Student: The target is ferredoxin: MTYVVTDNCIACKYTDCVEVCPVDCFYEGENMLVIHPDECIDCGVCEPECPADAIRPDTEPDMEKWVEFNRKYSEAWPVIITKKDQLPDAEERDGEQGKLEKYFSEAPGEGG

The starting binder is: YVENMSRRERVRLNREIMRMIKIKVRAVRRAIRGKSERERRRIMRELNEDVRELVREIKRILGL

A model of the two together, with the target as the first chain:
Amino acid sequence: MTYVVTDNCIACKYTDCVEVCPVDCFYEGENMLVIHPDECIDCGVCEPECPADAIRPDTEPDMEKWVEFNRKYSEAWPVIITKKDQLPDAEERDGEQGKLEKYFSEAPGEGG
Amino acid sequence: YVENMSRRERVRLNREIMRMIKIKVRAVRRAIRGKSERERRRIMRELNEDVRELVREIKRILGL
């Protein structure tokens, strides 16, 4: 019913997904993006655009926690509608385990 | 007509349709820019519900 951004996005924030979203339902934190689950139209075109494979359908096992995580922060963070440069260490952090505990920031991004 | 398309072609068509949807959604967002935040959220929520139903049908027709 929706797509969600998982912890693979943390510290990477490639933002390729933003360009293809028809409804602009991505919201920007300091070091990751989230999808607003109630705004998402379930089109799936963002999933293959993410180099970190951070975007998953909510129908995969154990995704309810990510749906609520995405809902929480999409209501706190500004909408992002334009692709931006990836974070400086994106390629080093891509695929790293434990990023949620190590690096996640609740701080909002710039948006825009 | 759709039956003659490969899966890769159907995926490509779906992306083109979503691109056209994006253009229209952004046009609506611009057109309502002068309304209150509450009214804009109401309009966009209703639009998103309609678009979600349309997308479900498109994916069904395309076999995706």
């Amino acid at each position: 019913m929706t797509y969600v951004v998982t912890d693979n996005c943390i510290a990477c924030k490639y933002t390729d997904c933003v360009e293809v979203c028809p409804v602009d339902c991505f919201y920007e934190g300091e070091n990751m993006l989230v999808i607003h689950p109630d705004e998402c139209i379930d089109c799936g075109v963002c999933e293959p655009e993410c180099p970190a494979d951070a975007i998953r359908p909510d129908t995969e096992p154990d995704m309810e926690k990510w749906v609520e995580f995405n809902r929480k922060y999409s209501e706190a963070w500004p909408v992002i509608i334009t692709k931006k440069d990836q974070l400086p260490d994106a390629e080093e952090r891509d695929g790293e385990q434990g990023k949620l505990e190590k690096y996640f920031s609740e701080a909002p991004g710039e948006g825009g | 007509y759709v039956e003659n398309m490969s899966r890769r072609e159907r995926v490509r068509l779906n992306r083109e349709i979503m691109r056209m949807i994006k253009i229209k959604v952004r046009a609506v967002r611009r057109a309502i820019r002068g309304k209150s935040e509450r009214e804009r959220r109401r309009i966009m929520r209703e639009l998103n519900e309609d678009v979600r139903e349309l997308v479900r049908e498109i994916k069904r027709i395309l076999g995706l």

Tutor: Nothing here is measured, so all structures and effects on binding are a model's predictions.

Student: What does R52N+K59N do to the binder?

Tutor: Both sit on its second helix. R52 hydrogen-bonds to the backbone of target D38 and C40 and rests against target I41, while K59 bonds to the backbone of target D42. The variant comes out far behind in the prediction, with no reliable placement. Asparagine probably lacks the reach and charge for this acidic loop, though the two losses can't be separated.

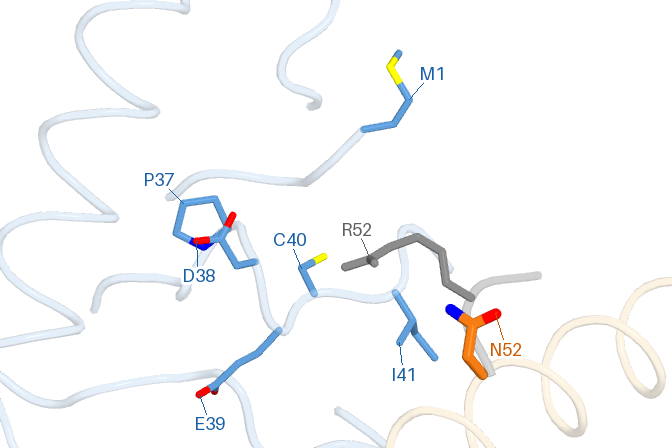
R52N near target D38, C40 and I41, with the old side chain gray, the new one orange and target residues blue. Here and below, any dashes link polar atoms that lie close in one sampled model; the discussion ignores those that don't recur across predictions.

Student: How about K22W?

Tutor: K22, on the binder's first helix, bonds to the backbone of target E19 and C21, lies against target P22 and forms a salt bridge with target D24. Tryptophan comes out far behind, and the model cannot settle on a pose. A bulky neutral ring presumably can't replace lysine's charged tip.

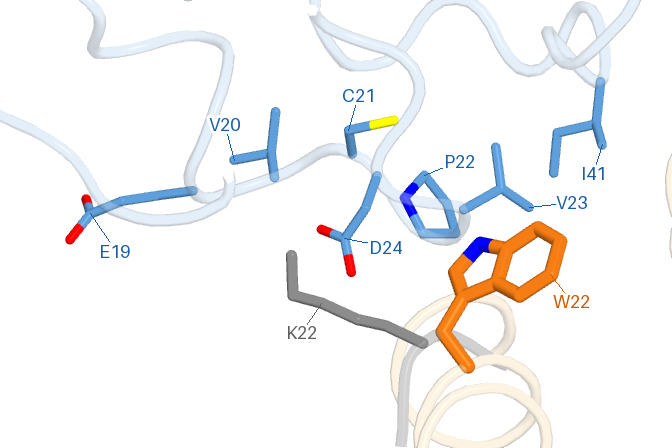
K22W laid onto the earlier pose, beside target E19, C21, P22 and D24.

Student: And N48M+R52M?

Tutor: Binder N48 bonds to the backbone of target E39, in the loop that R52 holds. This pair also falls far behind in the prediction, without a dependable pose. Methionine is long, but its side chain cannot donate the hydrogen bonds either residue made, which may explain it.

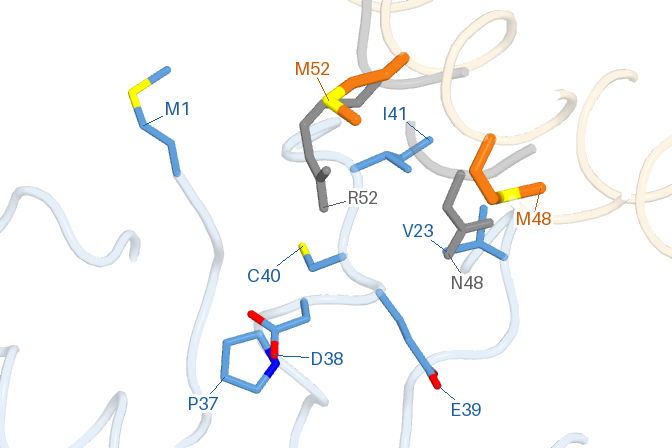
N48M+R52M by target D38, E39, C40 and I41.

Student: What happens with N48L+E49R?

Tutor: N48 has that bond to target E39, and the binder's own E49 has no lasting contact. The variant comes out about level, so the start remains the working design. L48 lies against target V23 and E39, while R49 stays unengaged. Packing may make up for the lost bond.

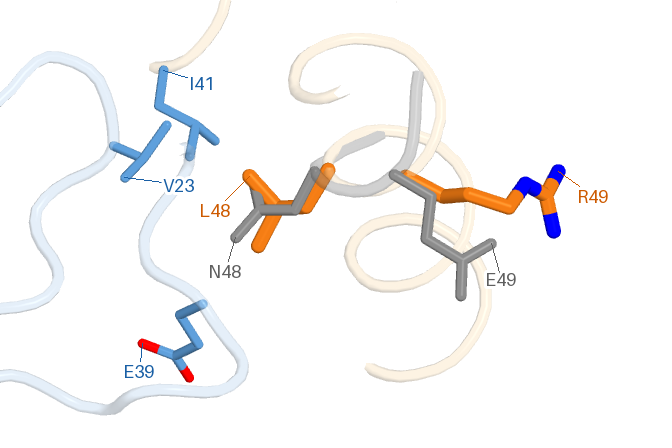
Binder swaps N48L+E49R with target V23, E39 and I41.

Student: What about V51L?

Tutor: V51, on the binder's second helix, touches target I41. Leucine comes out far ahead in the prediction and enters the working design. It still meets target I41, and binder I21 now meets target P22. The extra carbon probably fills the space beside a hydrophobic side chain more snugly.

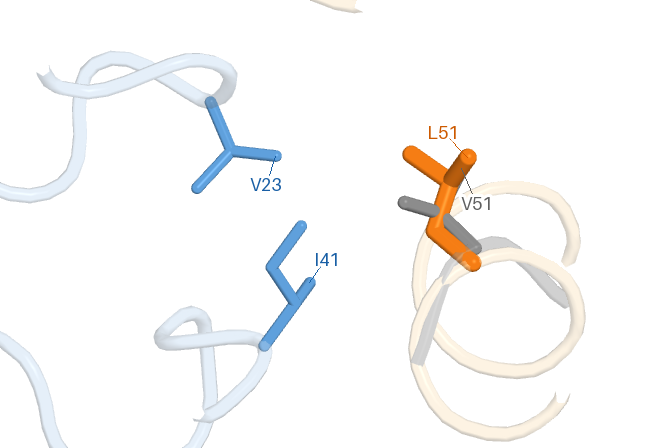
V51L next to target V23 and I41.

Student: How does N14V+R52V compare with that?

Tutor: In the working design, N14 bonds to the backbone of target C43, and R52 to that of target M1, P37 and C40, besides touching target I41. The variant comes out far behind. V14 only grazes target C43 and V45, and V52 keeps just target I41. Nonpolar contact seems a poor substitute for those backbone bonds.

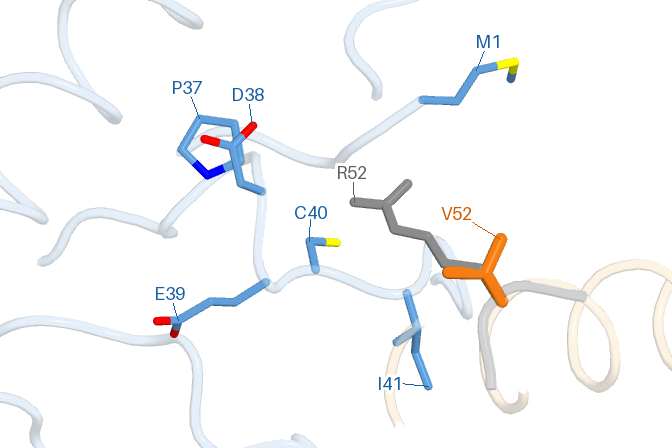
R52V with target M1, P37, C40 and I41.

Student: And R15E+R29K?

Tutor: Binder R15 forms a salt bridge with target E49. R29 forms one with target D24 and bonds to the backbone of target V23. The prediction puts this pair behind. E15 touches target V45 but brings a negative charge near target E49, while K29 keeps the backbone bond and loses the bridge. Either could contribute.

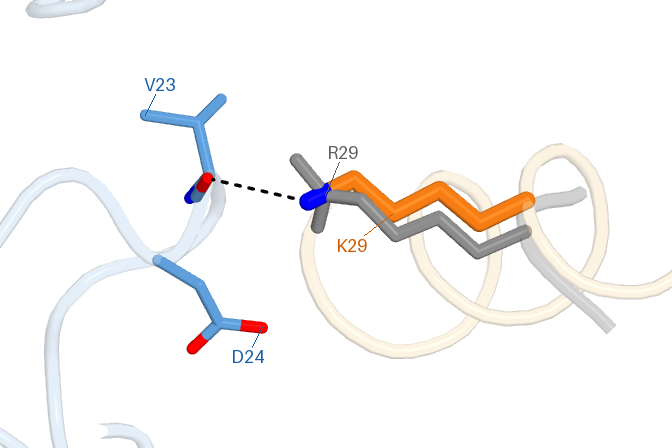
R29K beside target V23 and D24.

Student: What does R15L+R19L give?

Tutor: R15 pairs with target E49, as before, and binder R19 holds nothing steadily. This variant comes out ahead, and both swaps join the working design. L15 sits against target V20 and V45, and L19 against target V20, although binder K22 loses its bond to target E19. Covering the two valines with leucines plausibly outweighs the lost polar contacts.

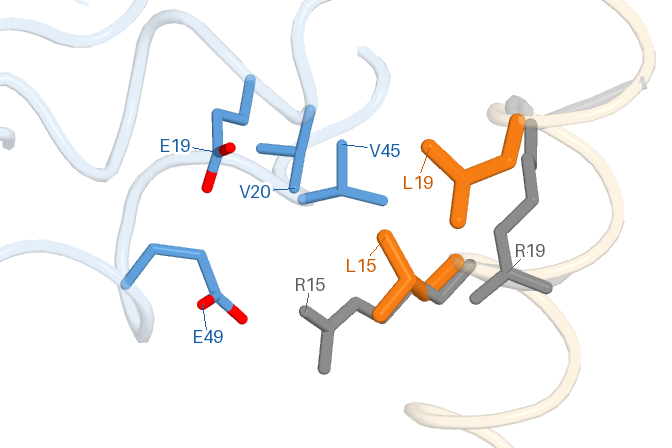
R15L+R19L near target V20, V45 and E49.

Student: What of K22E+R26A?

Tutor: Both binder residues form salt bridges with target D24. K22 also contacts target C21 and P22, and R26 bonds to the backbone of target I81. The result is far behind in the prediction, with no trustworthy pose. Removing two positive charges and adding a negative one likely makes this face repel the aspartate.

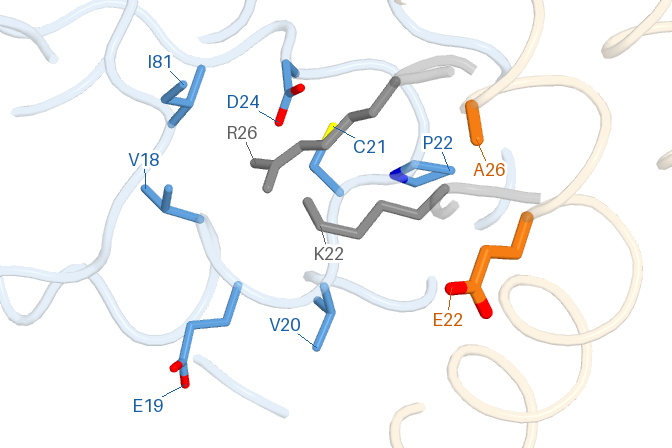
K22E+R26A laid onto the earlier pose, with target C21, P22, D24 and I81.

Student: And R29Q+V55E?

Tutor: Binder R29 holds target V23 and D24, while V55 nestles against target I41 and C43. This one comes out far behind, and its placement is uncertain. Glutamine cannot form the salt bridge, and glutamate would put a charge in a nonpolar contact, so both are suspects.

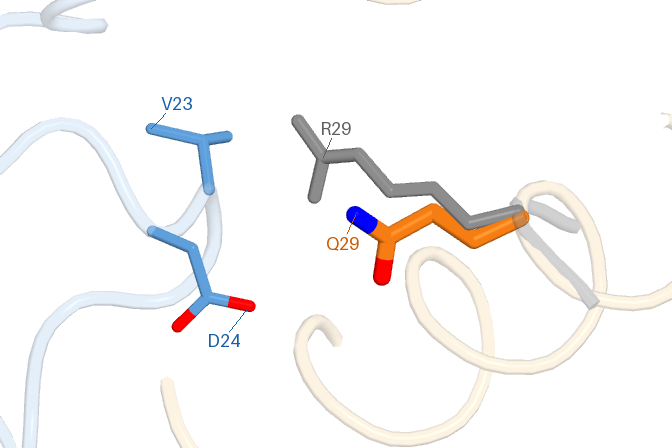
R29Q laid onto the earlier pose, by target V23 and D24.

Student: How does R52L+V55L fare?

Tutor: R52 bonds to the target backbone at M1, P37 and C40, and V55 touches target I41 and C43. The leucines come out far behind, with no convincing pose. Losing arginine's hydrogen bonds would fit the other swaps at 52, so this says little about L55 alone.

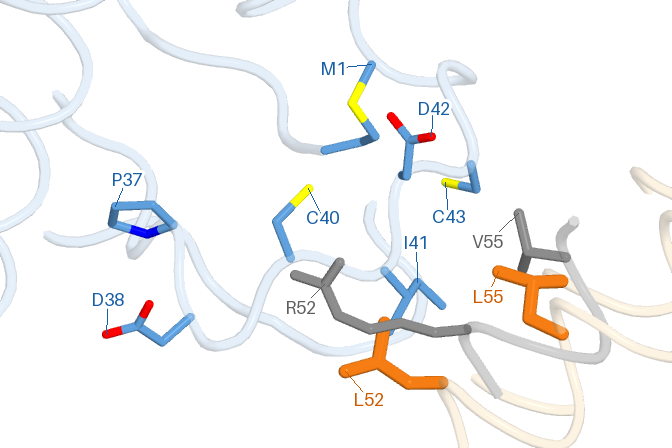
R52L+V55L among target M1, P37, C40, I41 and C43.

Student: What about K22V+N48K?

Tutor: Binder K22 engages target C21, P22 and D24, and N48 both touches and bonds to target E39. The variant lands far behind in the prediction. The binder shifts, leaving V22 against target P22 and V45, and K48 bonded to the backbone of target V23. Some contacts form elsewhere, but binder N14, L15 and M18 each lose one. K22 may be needed to keep the helix in register.

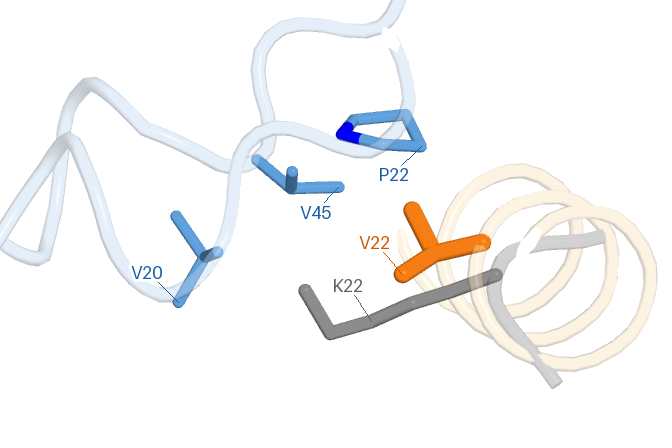
K22V with the old binder laid onto the new pose, near target V20, P22 and V45.

Student: And L15W+N48A?

Tutor: Binder L15 covers target V20 and V45, and N48 bonds to target E39. Together the swaps come out far behind. W15 keeps only target V45, and A48 touches target E39 without the bond. Binder N14, M18 and L19 lose contacts too, suggesting that the large ring unsettles the first helix, though alanine may share the blame.

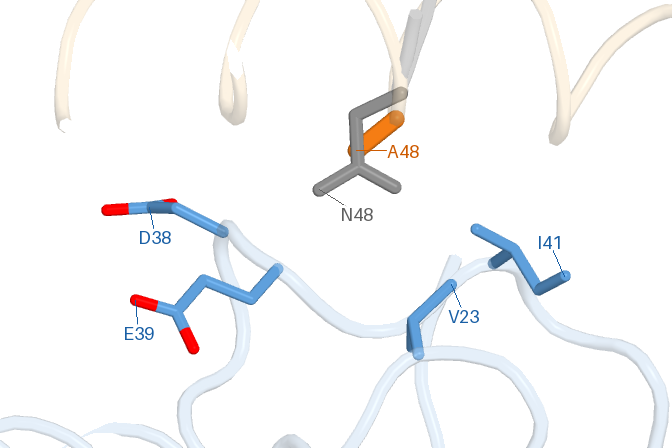
N48A beside target V23, E39 and I41.

Student: What happens with Y1G+N48R?

Tutor: Y1, at the binder's tip, has no regular partner, while N48 has its contact with target E39. The pair comes out ahead in the prediction and becomes the working design. R48 lies along target E39 and I41, and binder R52 trades its backbone bond with target M1 for one with target D38. A long, positive side chain plausibly suits this acidic loop, but a contribution from G1 can't be excluded.

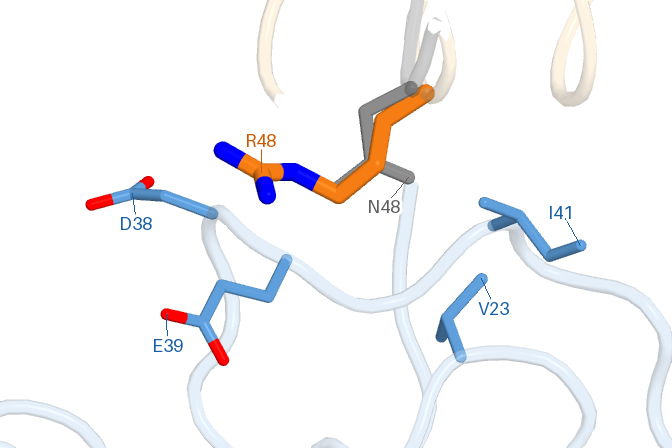
N48R with target D38, E39 and I41.

Student: How about V25I+R48K?

Tutor: Binder V25 just brushes target P22 and V23, and R48 rests on target E39 and I41. This variant comes out behind. I25 now meets target P22 while binder I21 loses it, and K48 touches target V23, E39 and I41. These contacts don't clearly explain the drop.

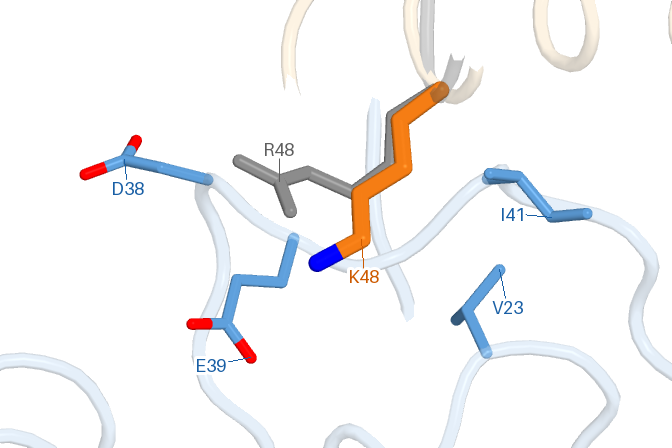
R48K near target V23, E39 and I41.

Student: And M18I+R26I?

Tutor: Binder M18 spans target P22, C43 and V45, and R26 holds target D24 and I81. The prediction places the variant far behind. I18 keeps the same partners, but I26 has none, and binder L15 and L19 both leave target V20. Losing the arginine is a likely cost, though branching at 18 may also disturb the fit.

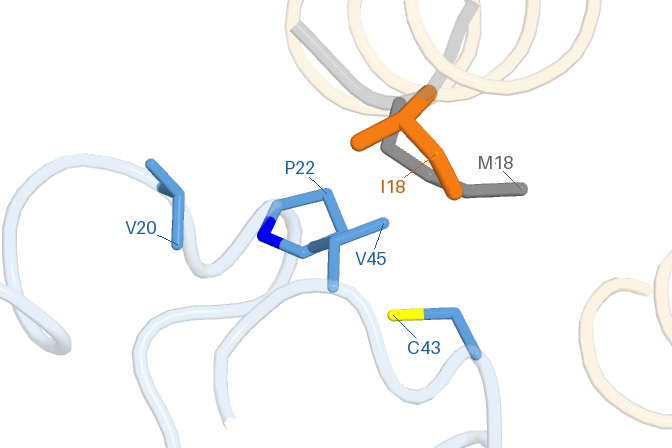
M18I against target P22, C43 and V45.

Student: What does K35L+E46R do?

Tutor: Neither K35, in the binder's loop, nor E46, on its second helix, keeps contact with the target. The variant comes out roughly even and isn't carried forward. The new residues find no partners either, which probably explains the tie, although binder K22 gains a backbone bond to target V18.

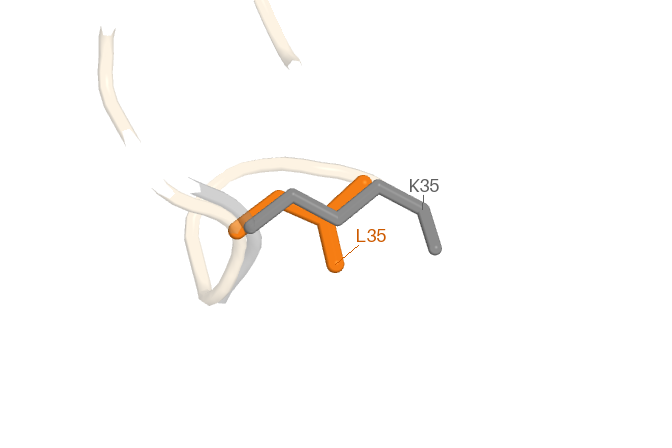
K35L, with no target residue near enough to draw.

Student: What about N14V+L15H?

Tutor: Binder N14 bonds to the backbone of target C43, and L15 covers target V20 and V45. The pair comes out far behind, with no reliable pose. It removes a hydrogen bond and offers the valines a more polar ring, and either could hurt.

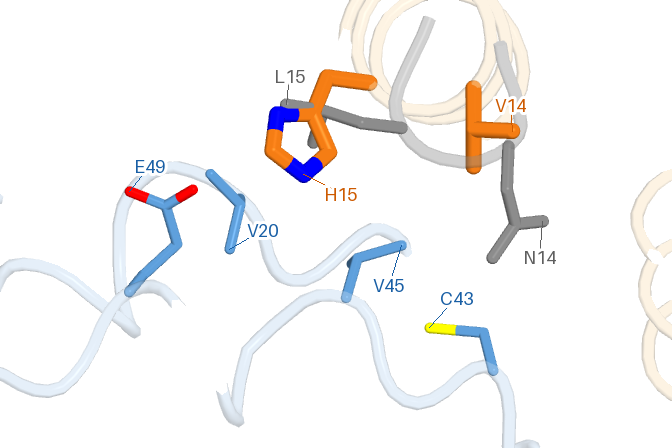
N14V+L15H by target V20, C43 and V45.

Student: And K22N?

Tutor: K22 bonds to target C21, touches target P22 and pairs with target D24. Asparagine comes out far behind in the prediction and makes no lasting contact. The binder moves, its L15 leaving both target valines, while its R7 bridges to target E47 and D53 and its R10 to target E47. Polarity alone seems insufficient without lysine's length and charge.

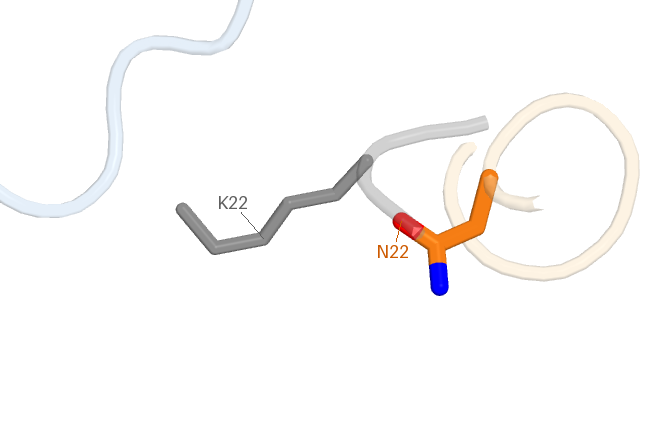
K22N with the old binder laid onto the new pose and no target residue near enough to draw.

Student: Which design is best overall?

Tutor: The one carrying Y1G+R15L+R19L+N48R+V51L, which comes out far ahead of the start and has a confidently predicted interface. Its sequence is: GVENMSRRERVRLNLEIMLMIKIKVRAVRRAIRGKSERERRRIMRELREDLRELVREIKRILGL

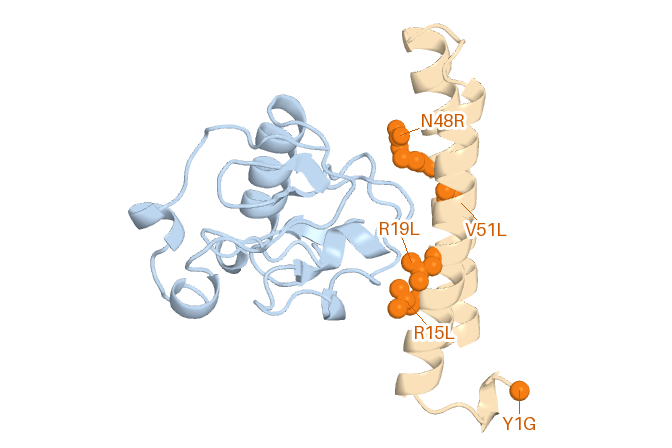
The whole final complex, with the target pale blue, the binder pale orange and side chains that differ from the start as orange spheres.

Student: So what does ferredoxin want from a binder?

Tutor: The predictions favor long, positive side chains around a hydrophobic patch. Binder K22, R26 and R29 converge on target D24, while R48, R52 and K59 line the target loop from D38 to D42. Most also bond to the target's backbone, as does binder N14. The case for K22 is clearest, since single swaps isolate it.

For the patch, they favor medium-sized nonpolar residues: binder L51 and V55 on target I41, M18 and I21 on target P22, and L15 and L19 on target V20. Leucine at 51 is the one gain tied to a single swap.

They disfavor replacing binder K22 or R52, and, on the weaker evidence of paired swaps, acids at 15, 22 or 55, rings at 15 and valine at 14.